Client: My target is a type II toxin-antitoxin system HicB family antitoxin from Priestia, possibly just one domain of it.

Its sequence is: MNYVAVFYYEENGRIHVRFPSLIKAGFPASTGGNNKREALAAAKDVLAIVRDISEQDKKPLPNELKLEEVNVNRGFEDLAELLRIEIEYVVL

My starting minibinder, 64 residues long, is: MTLSEVLREIRRIAEEHRSDHLFYILDMAEEGINVESALRFMKQFLRRRGYPEMEEAVQEVLSQ

The predicted pose of the binder on its target:
């Protein structure tokens, strides 16, 4: 399973991660880390939890949003100082 | 345990693990946003990290 994640880099090096398709589907799929390696590991944990819940409910995994439908600014208006935003495909 | 008591204990666990994921989920649940979804995620996190007593406590709240 794999989903597009948005990585929000703060000036201090902290990274926030959101999965827009999973959030639209109602999962609280936001996480982060103090560097790329930690943020990616946390993102894979989110995917594993989504998989587990979908299996428990016997429901298909959520549909991936089209890239043009992704709104990187929604829900992160209060992040103090973003250095950059990256979009990456995360694979469990 | 009540919802408030469960959330308080999960916040303590999140602080111990320094888990950004749990802090985000806790904030949603405390504001009353998607509480059932937040609790289900917390339950799976607790299971994955080896907190069976708290996993059961979360399930009890979900069953109310």
């Amino acid at each position: 399973m794999n989903y597009v994640a948005v990585f929000y880099y703060e000036e201090n090096g902290r990274i926030h991660v959101r999965f827009p398709s999973l959030i639209k589907a109602g999962f609280p799929a936001s996480t982060g880390g103090n560097n790329k390696r930690e943020a990616l590991a946390a993102a894979k944990d989110v995917l594993a939890i989504v998989r587990d819940i979908s299996e428990q409910d016997k429901k298909p995994l959520p549909n991936e949003l089209k890239l043009e439908e992704v709104n990187v600014n929604r829900g992160f208006e209060d992040l103090a100082e973003l250095l950059r935003i990256e979009i990456e495909y995360v694979v469990l | 345990m009540t919802l408030s008591e469960v959330l308080r204990e999960i916040r303590r666990i999140a602080e111990e693990h320094r888990s950004d994921h749990l802090f985000y989920i806790l904030d949603m649940a405390e504001e009353g946003i998607n509480v059932e979804s937040a609790l289900r995620f917390m339950k799976q996190f607790l299971r994955r990290r080896g907190y069976p007593e708290m996993e059961e406590a979360v399930q009890e709240v979900l069953s109310q």

Where does it sit on the target?

Consultant: The site spans a target loop around Pro28, a strand from Ser30 to Gly33, and a helix bearing hydrophobic Ile49 and Ile53 between acidic Asp45 and Asp57. The binder's second helix mainly meets the loop and strand, while its third lies against the target helix. Every structure and binding outcome here comes from computation rather than measurement.

Client: What does the first trial, binder arginine 40 to methionine, do?

Consultant: Predicted binding is far weaker. From the third helix, Arg40 rests against target Ile53 and forms a salt bridge with Asp57. Methionine yields no reliable model of the complex, so the lost charge is only a likely explanation. The starting design remains the current lead.

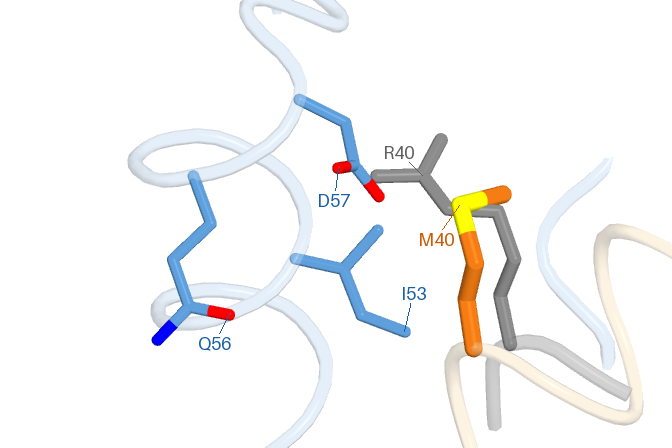
Binder arginine 40 to methionine is shown with the old side chain gray, the new one orange, and target Ile53, Gln56 and Asp57 blue. The close-ups each come from a single predicted structure, whose polar contacts are dashed; the discussion ignores those that don't recur across predictions.

Client: And phenylalanine 45 to leucine, in the same helix?

Consultant: Predicted binding is about the same, so the mutation is dropped. Phe45 only grazes target Ile49, whereas leucine packs against it, but binder Asp20 loses its contact with target Gly32.

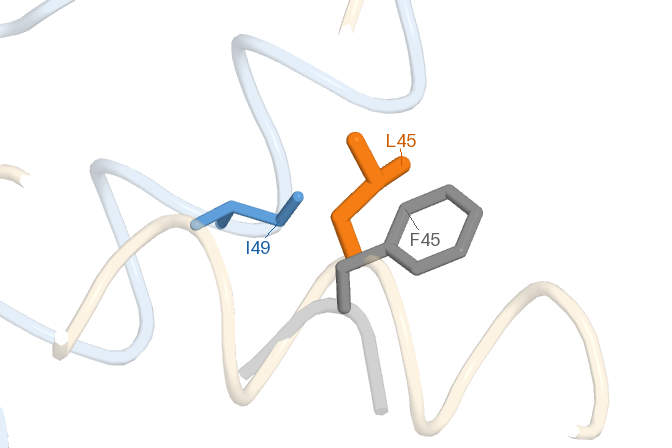
Binder phenylalanine 45 to leucine appears beside target Ile49.

Client: What about serine 63 to alanine, in the fourth helix?

Consultant: It leaves predicted binding essentially unchanged. Neither side chain keeps contact with the target, and serine stays.

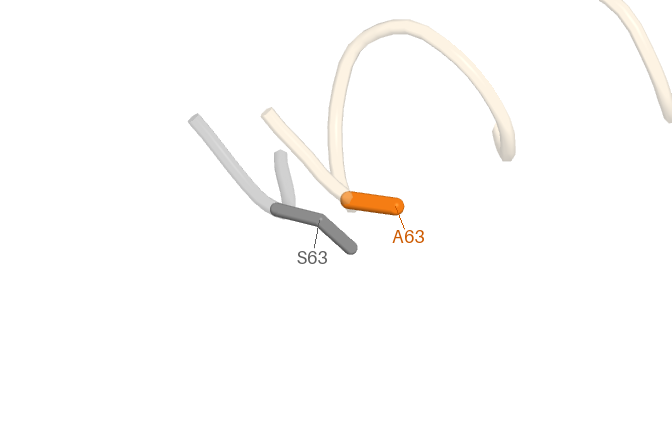
Binder serine 63 to alanine has no target residue close enough to draw.

Client: How does phenylalanine 45 to tryptophan fare?

Consultant: Predicted binding is stronger, and this becomes the current lead. Tryptophan settles against target Ile49. Leucine does too, without benefit, so the broad ring may be what matters. Elsewhere, binder His21 gains a backbone hydrogen bond to target Thr31, while binder Tyr24 leaves target Pro28 for Thr31 and a hydrogen bond to His16. These shifts may contribute.

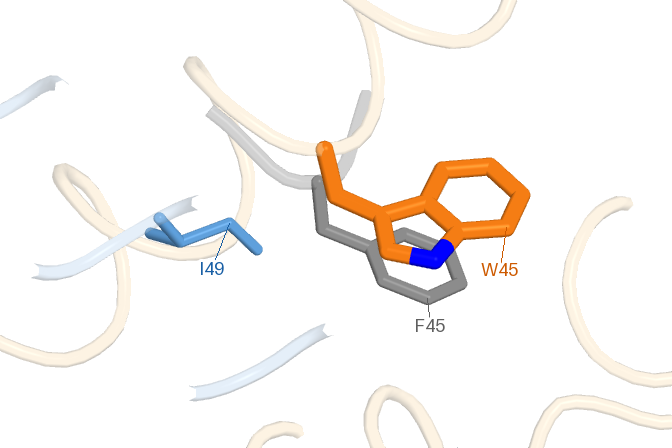
Binder phenylalanine 45 to tryptophan is drawn with target Ile49.

Client: What comes of arginine 48 to methionine, further along the third helix?

Consultant: Weaker predicted binding, so arginine stays. In the current lead, Arg48 forms a salt bridge with target Asp52, despite the positive Arg51 nearby. Methionine cannot form that bridge, a plausible cost, though its placement is too uncertain to tell.

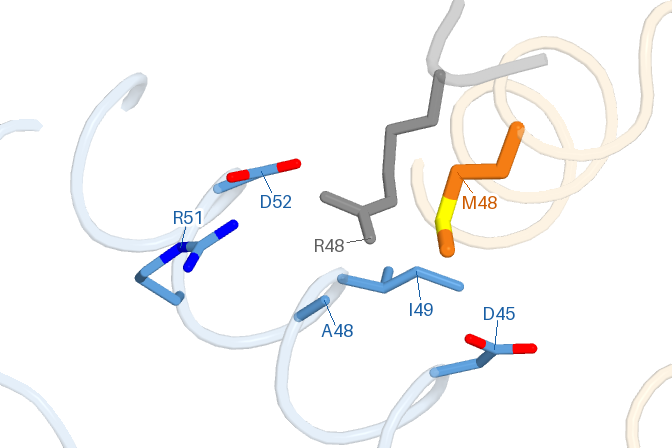
Binder arginine 48 to methionine is shown with target Asp45, Arg51 and Asp52.

Client: And tyrosine 24 to arginine, in the second helix?

Consultant: Predicted binding hardly moves, and tyrosine is retained. Arginine preserves the contacts with target His16, Ser30 and Thr31 and adds a hydrogen bond to Ser30. That gain may be offset by the like charge of target Arg14 and the loss of binder His21's backbone bond to Thr31.

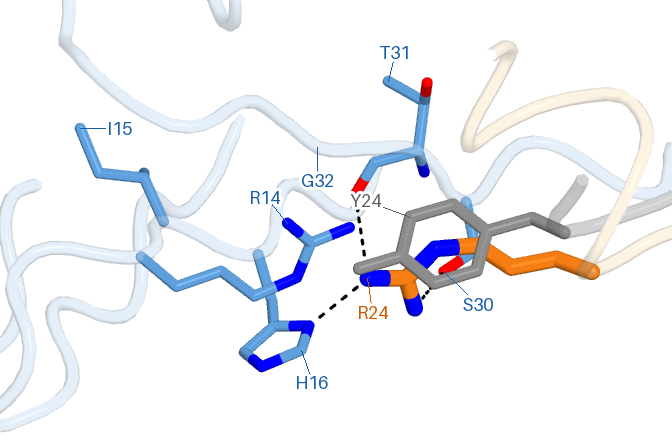
Binder tyrosine 24 to arginine appears with target Arg14, His16, Ser30 and Thr31.

Client: What does arginine 48 to lysine give?

Consultant: Predicted binding is weaker, so the current lead stands. No dependable bound arrangement emerges. Since both lysine and methionine fall short, charge alone seems insufficient; pairing with target Asp52 may need arginine's reach or its forked hydrogen-bonding tip.

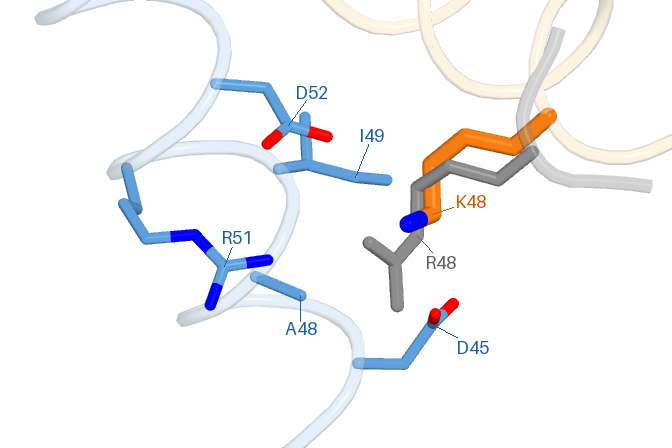
Binder arginine 48 to lysine is drawn with target Asp45, Arg51 and Asp52.

Client: How about its neighbour, arginine 49 to histidine?

Consultant: Predicted binding is far stronger, making this the current lead. Arg49 forms a salt bridge with target Asp45, which histidine merely brushes, so the local contacts do not explain the gain. The second helix also adjusts: binder His21 gains a hydrogen bond to the backbone of target Pro28, binder Tyr24 trades its His16 bond and Thr31 packing for Pro28, and binder Asp20 loses its bond to target Gly33. The smaller residue may let the binder seat differently.

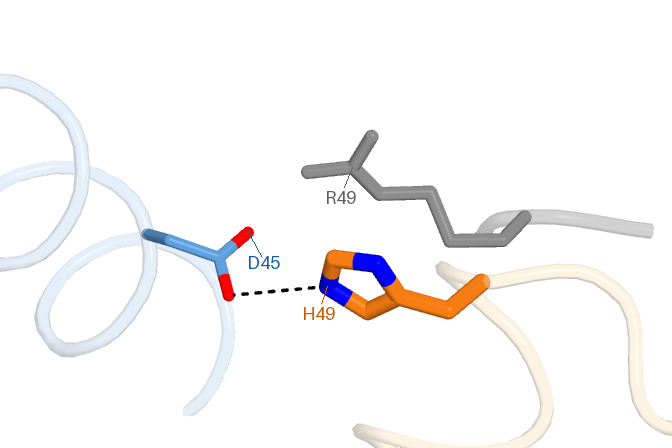
Binder arginine 49 to histidine is shown beside target Asp45.

Client: What happens with asparagine 34 to threonine, in a binder loop?

Consultant: Predicted binding becomes much weaker, and asparagine stays. Binder Asn34 touches target Gly26 and hydrogen-bonds to its backbone. Threonine makes no lasting contact, perhaps because it is too short. Binder Tyr24 gains contacts, but Asp20 loses its packing on the target strand and His21 its bond to target Pro28.

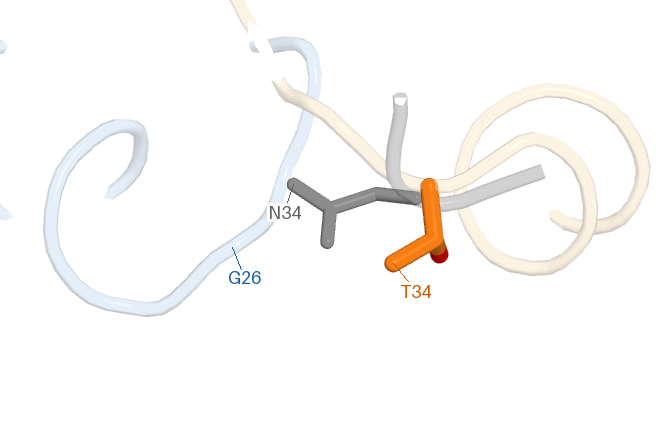
Binder asparagine 34 to threonine appears with target Gly26.

Client: And alanine 38 to phenylalanine, in the third helix?

Consultant: Far weaker predicted binding rules it out. Ala38 lightly touches target Pro28, and with phenylalanine the binder cannot be placed reliably. There is probably too little room for a ring.

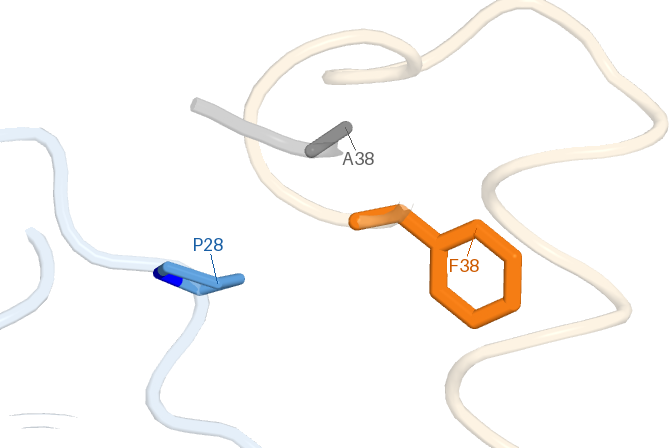
Binder alanine 38 to phenylalanine is drawn beside target Pro28.

Client: How does aspartate 20 to valine, in the second helix, compare?

Consultant: It makes predicted binding far weaker and is discarded. In the current lead, Asp20 forms a salt bridge with target Arg14 and lies against Thr31 and Gly32. Valine keeps only Gly32, and binder His21 and Tyr24 lose contacts with target Pro28. The negative charge may anchor this end of the helix.

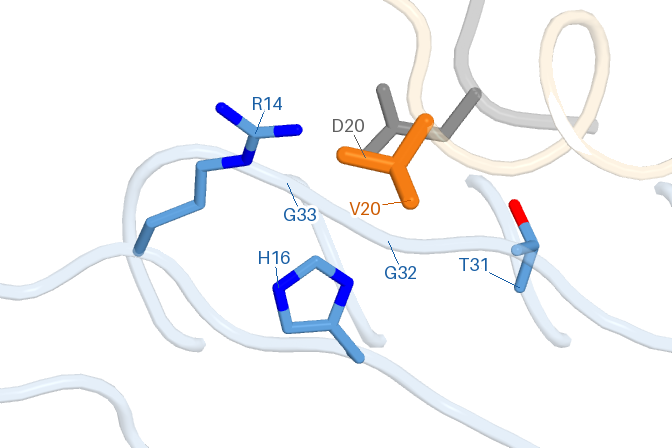
Binder aspartate 20 to valine is shown with target Arg14, Thr31 and Gly32.

Client: What about histidine 21 to phenylalanine, next door?

Consultant: Predicted binding is similar, so histidine remains. Phenylalanine gives up hydrogen bonds to target Pro28 and Thr31 but keeps Val46 and reaches Ile49, so hydrophobic packing may compensate. Binder Ser37 also loses its hydrogen bond to the backbone of target Gly26.

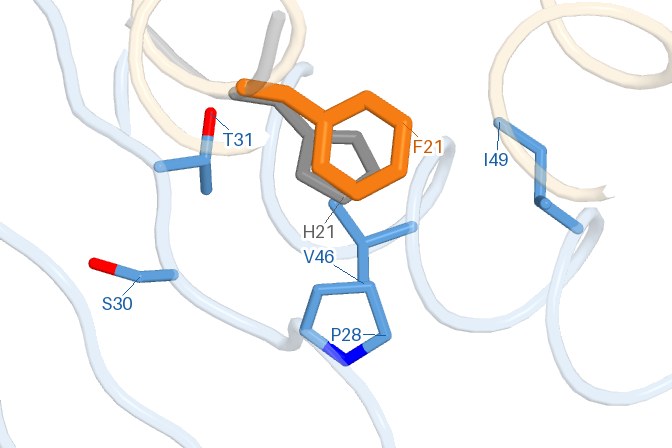
Binder histidine 21 to phenylalanine appears with target Pro28, Thr31, Val46 and Ile49.

Client: And tyrosine 24 to serine?

Consultant: There is little change in predicted binding, and the current lead holds. Tyrosine's packing against target Pro28 and Ser30 gives way to a hydrogen bond with the Ser30 backbone, and binder Ser37 again loses its bond. The ring appears dispensable.

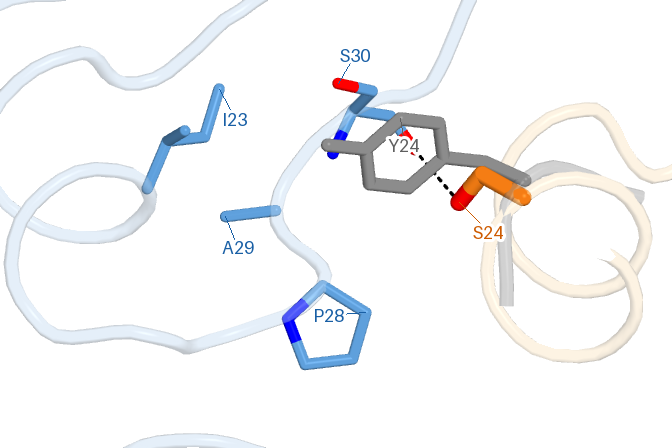
Binder tyrosine 24 to serine is drawn with target Pro28 and Ser30.

Client: What does isoleucine 25 to leucine, also in the second helix, do?

Consultant: Stronger predicted binding makes it the current lead. Both side chains rest on target Pro28, and binder Ser37 loses its bond here too, so the contacts offer no clear reason. Leucine may suit the helix or the proline surface better.

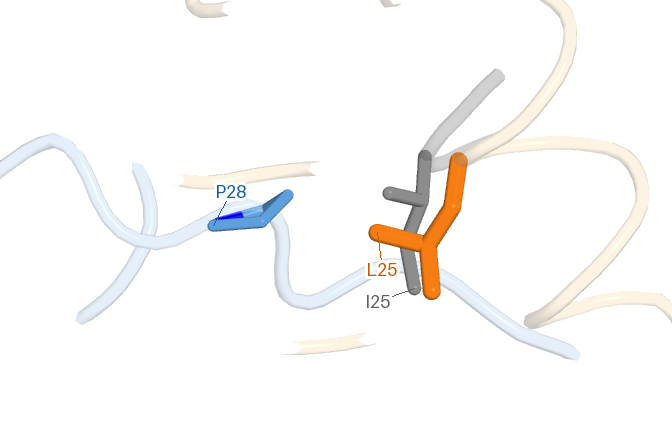
Binder isoleucine 25 to leucine is shown beside target Pro28.

Client: How does tryptophan 45 to leucine fare?

Consultant: Predicted binding is weaker, so tryptophan stays. Leucine still meets target Ile49, but binder Gln44 loses target Ile53 and Gln56, and binder His21 loses its backbone bond to target Thr31. This suggests the large ring supports contacts beyond its own.

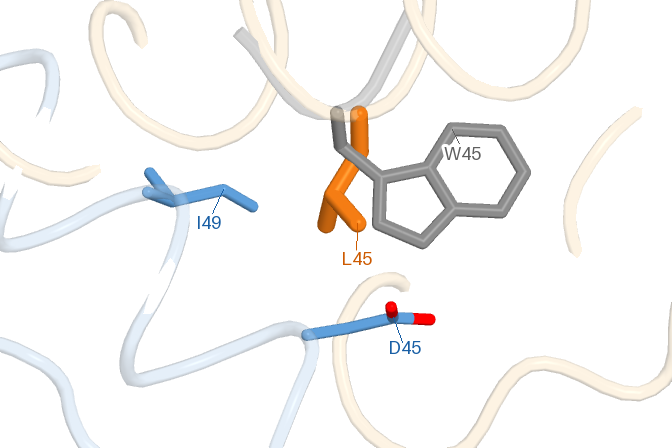
Binder tryptophan 45 to leucine appears with target Asp45 and Ile49.

Client: And arginine 18 to glutamate, in a binder loop?

Consultant: Predicted binding stays about level, and the mutation is not kept. Arginine scarcely reaches the target's Asn34, while glutamate hydrogen-bonds to it. A bond at the rim may add little because water competes for it.

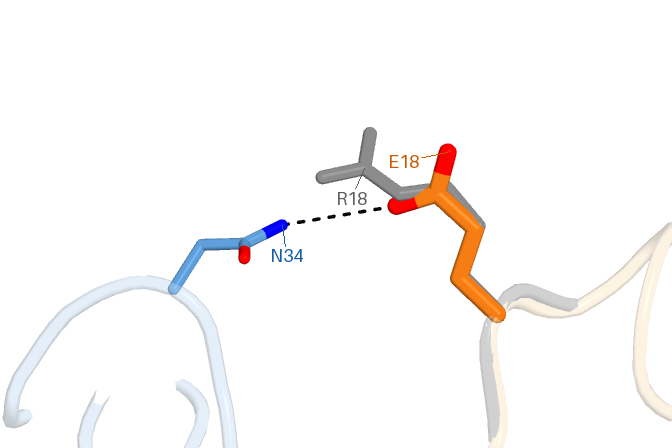
Binder arginine 18 to glutamate is drawn with target Asn34.

Client: Which design is best overall?

Consultant: The one combining phenylalanine 45 to tryptophan, arginine 49 to histidine and isoleucine 25 to leucine. Its predicted binding is far stronger than the starting design's. In its confidently modelled interface, target Asp45 takes a hydrogen bond from binder His49 and a salt bridge from binder Arg48.

Its sequence is: MTLSEVLREIRRIAEEHRSDHLFYLLDMAEEGINVESALRFMKQWLRRHGYPEMEEAVQEVLSQ

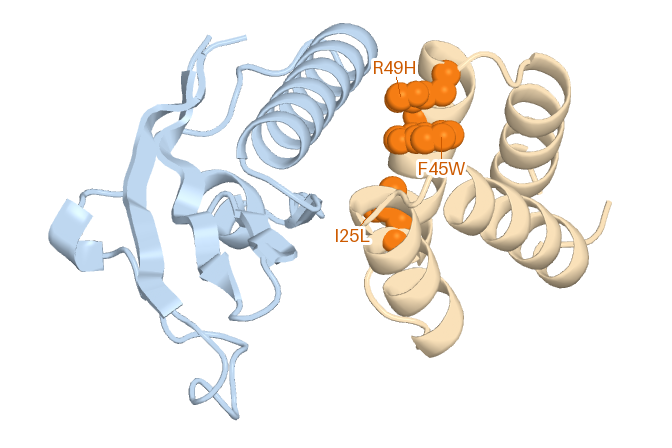
The whole complex shows the target in pale blue, the binder in pale orange, and side chains that differ from the start as orange spheres.

Client: So what does this target want from a binder?

Consultant: The predictions favor a hydrophobic centre, with a large ring, binder Trp45, on target Ile49 and binder Leu25 on target Pro28. Binder Phe41 spans both patches, though no trial tests it. Around that centre they favor binder Asp20 facing target Arg14, binder Asn34 reaching the target loop's backbone, and binder Arg40 and Arg48 facing the target helix's aspartates. At binder position 49 they prefer histidine to arginine, despite the lost salt bridge.

Binder positions 18, 21, 24 and 63 tolerate the substitutions tried. The predictions argue against a bulky ring at 38, hydrophobic replacements for the charges at 20, 40 and 48, lysine at 48, threonine at 34, and a smaller side chain at 45.